Designing an antibody against cold shock-like protein CspD

The target, bacterial CspD: METGTVKWFNNAKGFGFICPAGGGEDIFAHYSTIQMDGYRTLKAGQKVNFSVHQGPKGNHASLIVPLEEGAKSKKSDPISS

The starting antibody Fv, numbered sequentially along each chain: VH: EVQLVESGGGLVQPGGSLRLSCAASGYISKYDIYNWVRQAPGKGLEWMGWIFIYNDMTIYADSVKGRFTFSLDTSKSTAYLQMNSLRAEDTAVYYCARENGENYYLYWGQGTLVTVSS VL: DIQMTQSPSSLSASVGDRVTITCKASQNIDNELAWYQQKPGKAPKALIYSASKRVSGVPYRFSGSGSGTDFTLTISSLQPEDFATYYCQQNNHALLTFGQGTKVEIK

The predicted pose of the binder on its target:
Amino acid sequence: METGTVKWFNNAKGFGFICPAGGGEDIFAHYSTIQMDGYRTLKAGQKVNFSVHQGPKGNHASLIVPLEEGAKSKKSDPISS
Amino acid sequence: EVQLVESGGGLVQPGGSLRLSCAASGYISKYDIYNWVRQAPGKGLEWMGWIFIYNDMTIYADSVKGRFTFSLDTSKSTAYLQMNSLRAEDTAVYYCARENGENYYLYWGQGTLVTVSS
Amino acid sequence: DIQMTQSPSSLSASVGDRVTITCKASQNIDNELAWYQQKPGKAPKALIYSASKRVSGVPYRFSGSGSGTDFTLTISSLQPEDFATYYCQQNNHALLTFGQGTKVEIK
């Protein structure tokens, strides 16, 4: 697992990007890969551990573990397409 | 800076099809999200869904799911709205509206009118 | 879906008046609300995002406040160019929704 900081995360759309601590390109983050109770979301500036998976459009996070006591939400998961 | 221009609107019969284009000029980032919003004459704004440039991920509002399809041609900086099985209640001005994922507001093109009538 | 209810549906006011428009969400949306201005025959234009942050270039007479379910757009001194319809919009949930609009007419 790598460490990084959330660049941005859009709650309504359920995705965002992570800046790896070691540098390199931003990593796509989808809510479905977030390991937390309740509504799965992240905040800009939040510290995370994550696994990287290579995809055709670039690297994406396959497991995201918040490192800080993040706020939990009672909202339902974002609607998938 | 970035300008959005919708086109392809016009008069179409019930049951017909129409494709709208949203051409973007200026800088386009991988974070950009195209929303489609319509406004029936004299009515409010109705969000129809969005498409994400990075991976073409889409969400559709229930009112248009199954009949309308969003797509992108990134080589032309253009988003498309394919409308099928059109009904009179689809008569509206259709806007494309873009956001980047870091900002939580939309900026809009000028819209294109679609009239569904016999 | 989150329902967004605006009040009033319309109003008439004089140049220089303080105008207040409210928007109520059917459930908590934190501060994830934007306000738009639409003039007749034109596309909407963003005024406020994150409940209270002014979009660049928007006159200071426009301000937003509120959080949770109750939000307010204020025009501190109405100008002739402020004749328009105003919409709130939540972006807290995947299905984005707009308020029904508030028409502001200048006497």

All structures and outcomes here are computed by a model and have not been checked by experiment.

Q: What happens with alanine in place of VH Glu102 and aspartate in place of VL Asn92?

A: The round ends level with the parent sequence, here the starting design, which stays. Alanine still rests against target Trp8, suggesting that this contact needs no long acidic side chain. Asp92 forms a salt bridge with target Lys75, as does VL Asp30, without evident benefit.

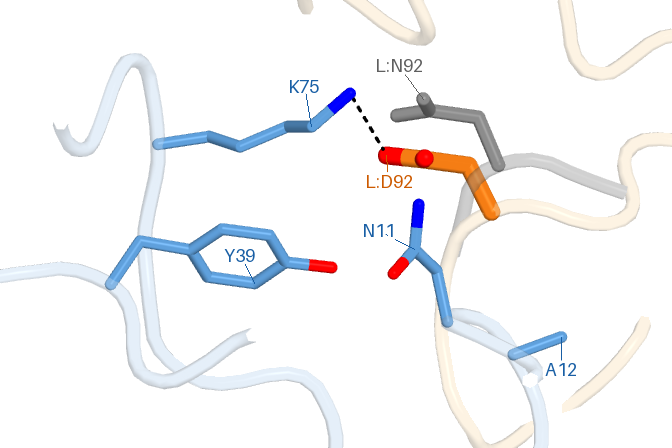
VL Asn92 to aspartate near target Asn11, Ala12 and Lys75, with the old side chain gray, the new one orange and target residues blue. Dashes in these pictures mark polar contacts in a single prediction; the text counts only contacts that most of the models share.

Q: How about phenylalanine in place of VH Tyr31, tryptophan in place of VH Ile59 and valine in place of VH Tyr104?

A: The variant ranks lower. Tyr31, in CDR-H1, hydrogen-bonds to target Lys7 and Asp26 and lies against Lys7, Trp8 and Phe17. Phenylalanine, lacking the hydroxyl, keeps only Phe17, a plausible cost. Valine also loses Tyr104's hold on target Phe9 and Asn10, while Trp59 settles against target Ile79.

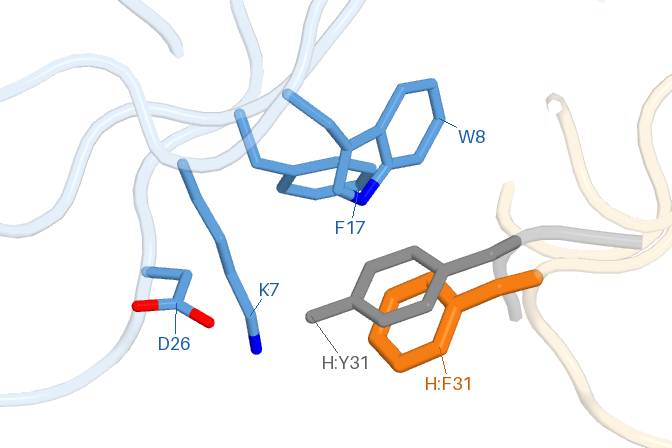
VH Tyr31 to phenylalanine, with target Lys7, Trp8, Phe17 and Asp26.

Q: What follows from threonine in place of VH Ile33, histidine in place of VH Tyr54 and phenylalanine in place of VH Tyr104?

A: This is far inferior by the score, and the model finds no reliable placement. In the parent sequence, Ile33 contacts target Lys13 and Phe15, and Tyr54 covers target Phe17 and Phe28. More polar side chains may suit this aromatic surface poorly.

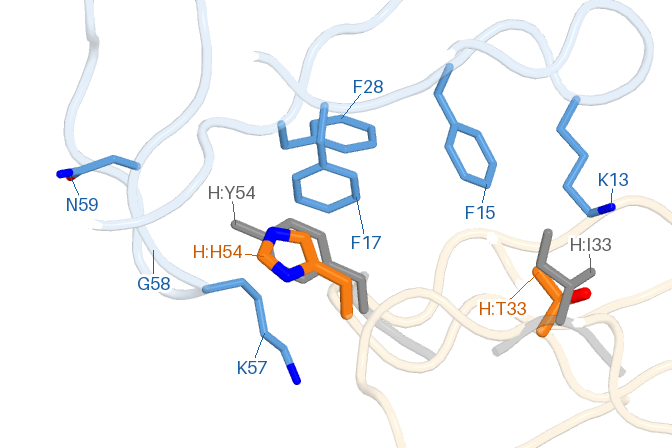
VH Tyr54 to histidine and Ile33 to threonine, with target Lys13, Phe15, Phe17 and Phe28.

Q: And arginine in place of VH Asn55, leucine in place of VH Tyr104 and lysine in place of VL His93?

A: The ranking hardly moves, and the parent sequence stays. Arginine reaches target Phe28 and hydrogen-bonds to His60, but the antibody shifts, losing contacts from VH Trp50, Tyr54 and Met57. Gains and losses may cancel. Leucine gives up Tyr104's contacts, hinting that they are dispensable.

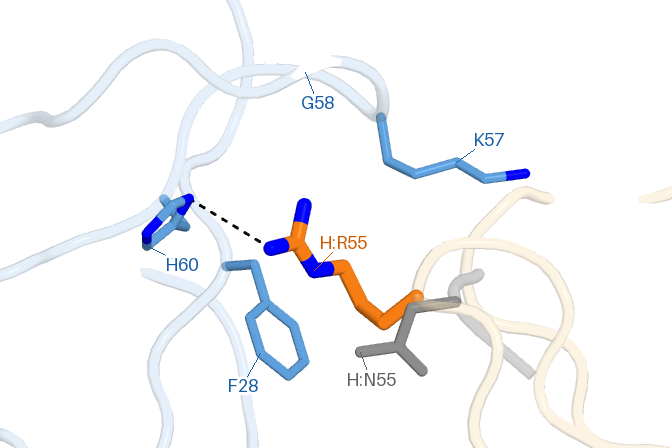
VH Asn55 to arginine, with target Phe28 and His60.

Q: What comes of tryptophan in place of VH Phe52, methionine in place of VL Ala94 and tyrosine in place of VL Leu95?

A: The design ranks far lower, with its docking uncertain. Phe52, in CDR-H2, normally nestles among target Phe15, Phe17 and Phe28, and Ala94 makes a backbone hydrogen bond with target Ala12. Every swap adds bulk, so crowding is possible.

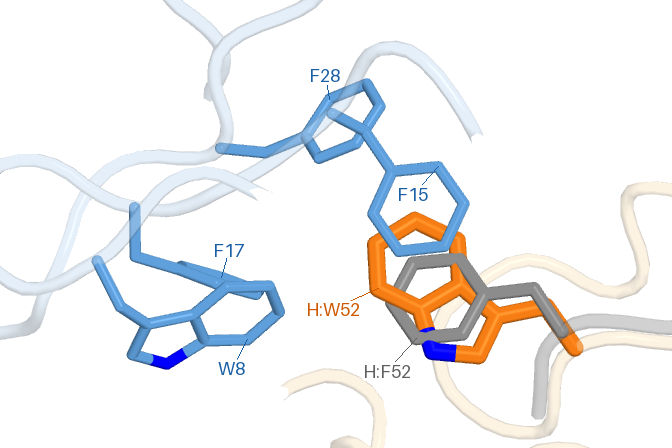
VH Phe52 to tryptophan, with target Trp8, Phe15, Phe17 and Phe28.

Q: What about valine in place of VH Phe52, arginine in place of VH Tyr54 and alanine in place of VL Leu95?

A: It is inferior by the score, again without a dependable structure. Both rings facing the target's phenylalanines are gone, which probably matters, though shortening Leu95, which touches target Ile79, could contribute.

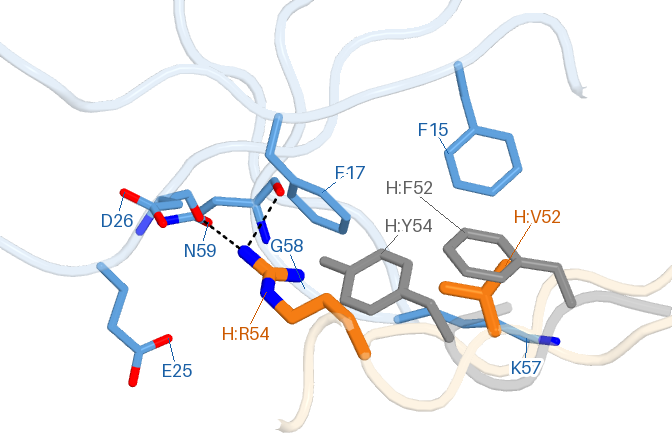
VH Tyr54 to arginine and Phe52 to valine, with target Phe15, Phe17 and Lys57.

Q: Suppose we put glycine in place of VH Asn55, lysine in place of VL Asn92 and lysine in place of VL Leu96?

A: The ranking falls steeply, and no trustworthy complex emerges. The original residues only graze the target, so lost contacts explain little. The new lysines might be repelled by nearby target Lys13 and Lys75.

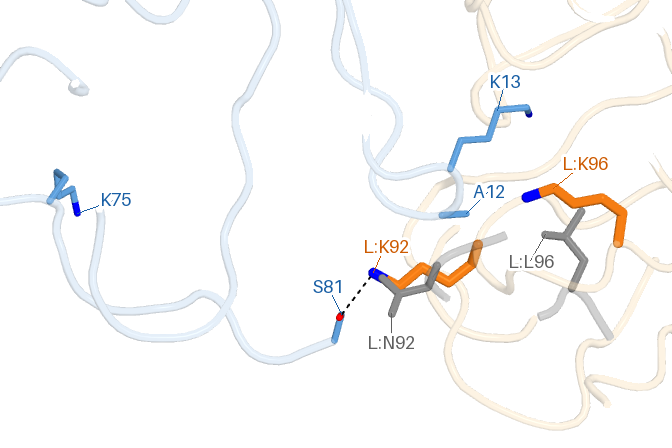
VL Asn92 and Leu96 to lysine, with target Ala12, Lys13 and Lys75.

Q: How does the antibody fare with tryptophan in place of VH Tyr31, valine in place of VH Ile33 and isoleucine in place of VH Tyr54?

A: By the score it is much inferior, and its position is unresolved. Tryptophan lacks the hydroxyl of Tyr31, while the other swaps shrink side chains that cover the target's phenylalanines. Any of these could be responsible.

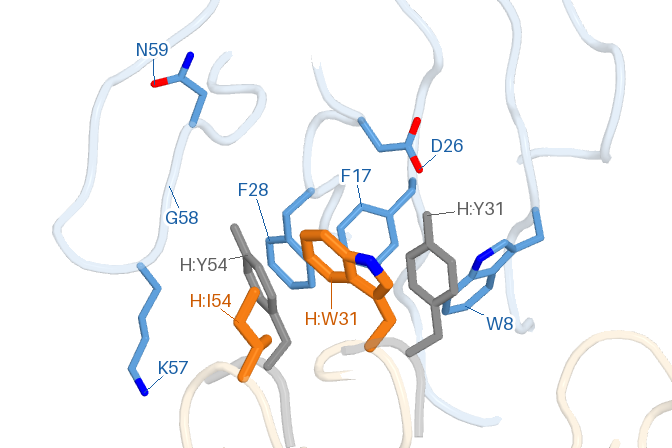
VH Tyr31 to tryptophan and Tyr54 to isoleucine, laid onto the parent sequence's pose, with target Trp8, Phe17, Asp26 and Phe28.

Q: What of phenylalanine in place of VH Tyr54 and aspartate in place of VL Asn92?

A: They rank about even with the parent sequence and are not kept. Phe54 retains target Phe17 and Phe28 and adds Gly58 and His60, so the hydroxyl here seems unnecessary. Asp92 makes no salt bridge this time.

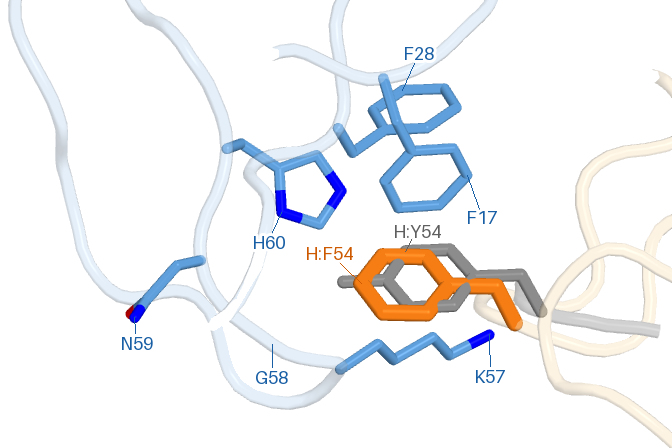
VH Tyr54 to phenylalanine, with target Phe17, Phe28, Gly58 and His60.

Q: What results from tryptophan in place of VH Tyr31 and tyrosine in place of VH Phe52?

A: The pair ranks much lower, with no convincing docked arrangement. Both sites stay aromatic, so a ring alone is apparently insufficient. Tryptophan may fit poorly beside target Trp8, or the new hydroxyl may be buried unpaired among target phenylalanines.

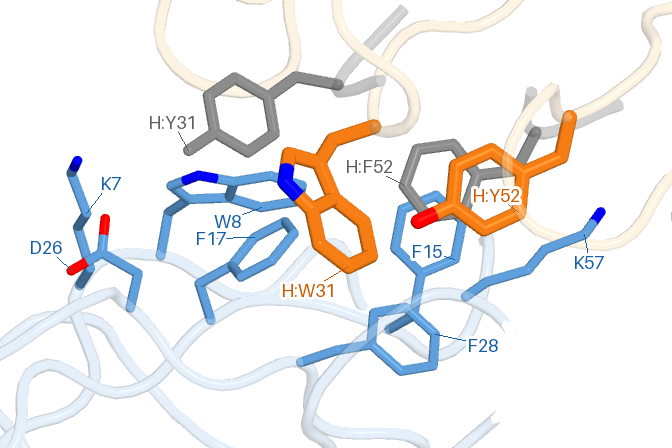
VH Tyr31 to tryptophan and Phe52 to tyrosine, with target Trp8, Phe15, Phe17 and Phe28.

Q: And phenylalanine in place of VH Tyr31, alanine in place of VH Glu102 and phenylalanine in place of VL Leu95?

A: This combination is inferior by the score. Phe31 touches target Trp8 and Phe17 but cannot hydrogen-bond to Lys7 and Asp26, and Phe95 loses target Ile79. Ala102 was tolerated earlier, so suspicion falls on the other two.

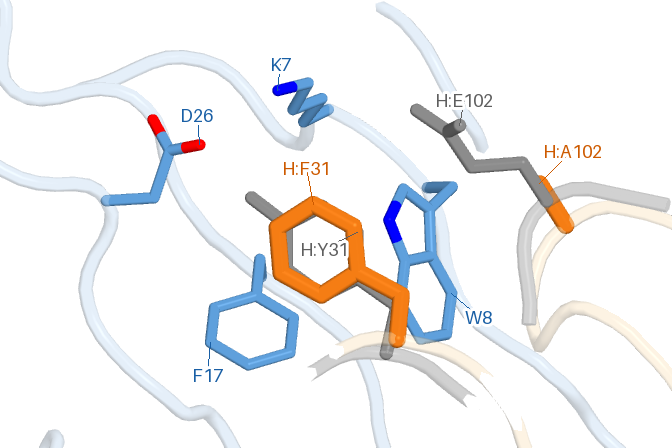
VH Tyr31 to phenylalanine and Glu102 to alanine, with target Lys7, Trp8, Phe17 and Asp26.

Q: What do we get with valine in place of VH Ile53, phenylalanine in place of VH Tyr54 and serine in place of VH Tyr104?

A: The variant ranks higher and becomes the parent sequence, with all three swaps. Phe54 again extends to target Gly58 and His60, Val53 makes no lasting contact, and Ser104 only brushes target Asn10. Phe54 brought no gain in an earlier pairing, so the contacts leave the cause unsettled.

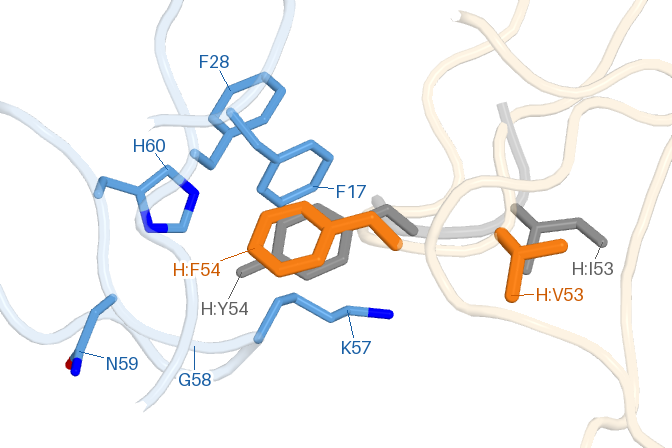
VH Tyr54 to phenylalanine and Ile53 to valine, with target Phe17, Phe28, Gly58 and His60.

Q: What happens with tyrosine in place of VH Asp32 and serine in place of VL His93?

A: The result is superior by the score, and both swaps carry forward. Position 32 stays off the target, and position 93 still just skims target Ala12. The contacts do not explain the gain, which might involve loop shape.

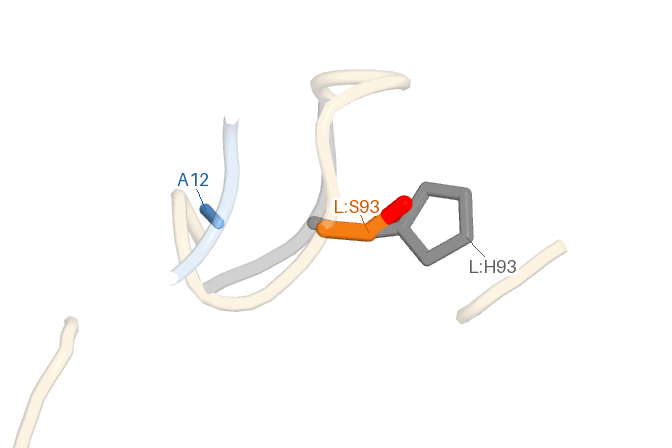
VL His93 to serine, with target Ala12.

Q: How about isoleucine in place of VH Lys30, leucine in place of VH Phe54 and valine in place of VH Glu102?

A: These rank far below the parent sequence. The new residues still touch target Phe17, Phe28 and Trp8, but position 54 loses target His60. VH Tyr31 also stops leaning on target Lys7, and VH Gly101 loses its backbone hydrogen bond to target Asn10, suggesting a looser overall fit.

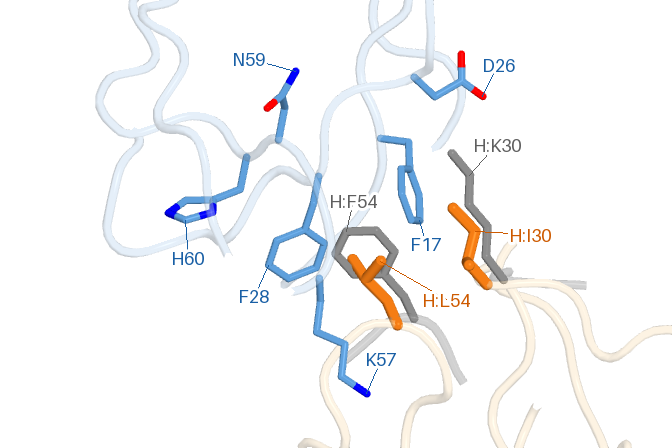
VH Phe54 to leucine and Lys30 to isoleucine, with target Phe17, Phe28 and His60.

Q: What follows from glutamate in place of VH Ser104 and aspartate in place of VL Asn91?

A: The score is essentially unchanged, so neither is adopted. Asp91 gains a salt bridge to target Lys13, while Glu104 makes no stable contact. That lysine already pairs with VH Glu99, so a second acid may add little.

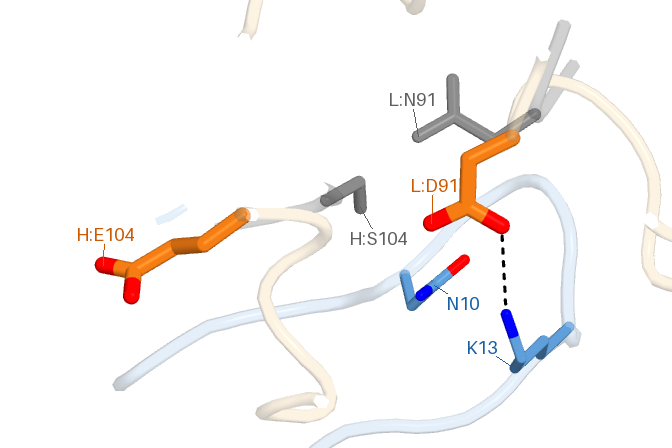
VL Asn91 to aspartate and VH Ser104 to glutamate, with target Asn10 and Lys13.

Q: And aspartate in place of VH Glu99 with valine in place of VL Leu96?

A: The design is greatly inferior by the score. Aspartate keeps the salt bridge to target Lys13, but valine loses a faint contact with that lysine, and VH Gly101 releases target Asn10. The shorter acid may pull CDR-H3 out of position.

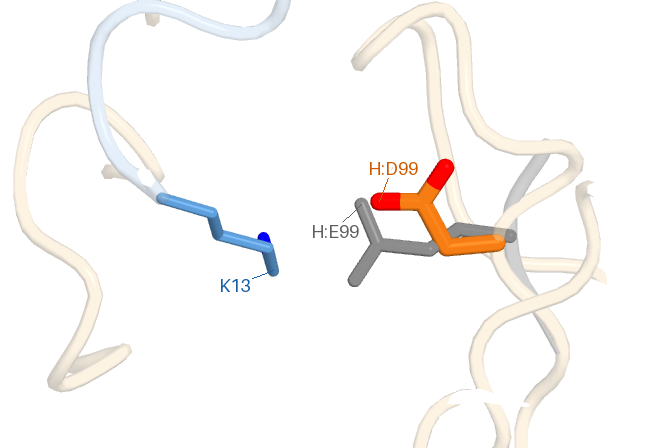
VH Glu99 to aspartate beside target Lys13, with the old binder laid onto the new pose.

Q: What about serine in place of VH Glu99, asparagine in place of VH Ser104 and proline in place of VL Asn92?

A: This one ranks far lower. Asn104 hydrogen-bonds to target Asn10, but serine abandons the salt bridge to target Lys13, a likely cost. Proline still grazes target Ala12 and could also distort CDR-L3.

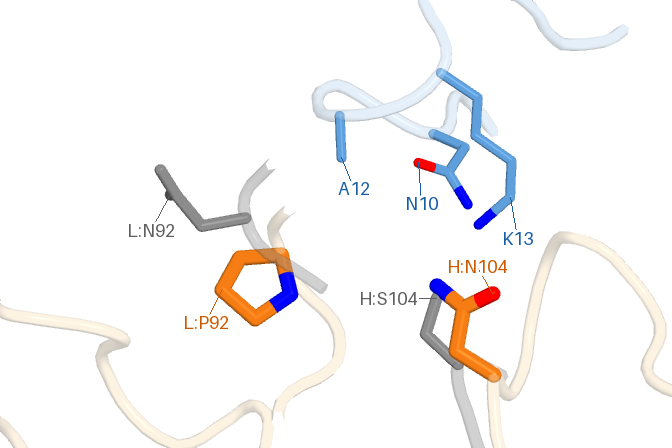
VH Ser104 to asparagine and VL Asn92 to proline, with target Asn10, Ala12 and Lys13.

Q: What comes of alanine in place of VH Glu102, arginine in place of VH Tyr105 and aspartate in place of VL Asn92?

A: It ranks higher, and all three are kept. Ala102 stays against target Trp8, Arg105 has no settled target contact, and Asp92 lies lightly by target Ala12. Elsewhere, target Asp26 gains a salt bridge from VH Lys30 and packing from VH Tyr31. The alanine and aspartate were neutral together before, but the parent sequence has since changed, so arginine cannot take sole credit.

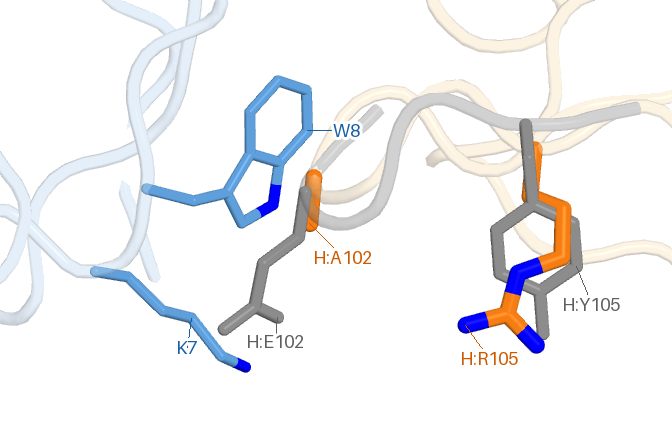
VH Glu102 to alanine and Tyr105 to arginine, with target Lys7 and Trp8.

That design is the best overall, ranking far above the start with a confidently predicted interface. It carries VH Tyr32, Val53, Phe54, Ala102, Ser104 and Arg105, and VL Asp92 and Ser93.

Its sequence: VH: EVQLVESGGGLVQPGGSLRLSCAASGYISKYYIYNWVRQAPGKGLEWMGWIFVFNDMTIYADSVKGRFTFSLDTSKSTAYLQMNSLRAEDTAVYYCARENGANSRLYWGQGTLVTVSS VL: DIQMTQSPSSLSASVGDRVTITCKASQNIDNELAWYQQKPGKAPKALIYSASKRVSGVPYRFSGSGSGTDFTLTISSLQPEDFATYYCQQNDSALLTFGQGTKVEIK

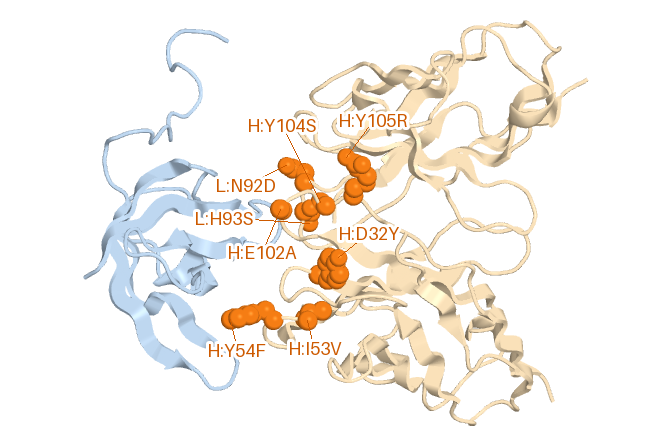
The final complex, with the target pale blue, the binder pale orange and side chains that differ from the start as orange spheres.

So what does CspD want? The predictions favor hydrophobic cover for its strand residues Phe15, Phe17 and Phe28, supplied by VH Ile33, Phe52, Met57 and a phenylalanine or tyrosine at 54. They favor tyrosine at VH 31, whose ring meets target Trp8 and Phe17 while it hydrogen-bonds to Lys7 and Asp26.

Around this core, the favored design pairs VH Glu99 with target Lys13, VH Lys30 with target Asp26, and VH Asp56 with target Lys57. Backbone hydrogen bonds join VH Gly101 to target Asn10 and VL Ala94 to target Ala12. Small side chains suffice at VH 102 and 104.

The predictions disfavor combinations that replace VH Tyr31, Ile33, Phe52 or Glu99, even conservatively, or put anything but phenylalanine or tyrosine at VH 54. Because swaps came in groups, these individual preferences remain inferences.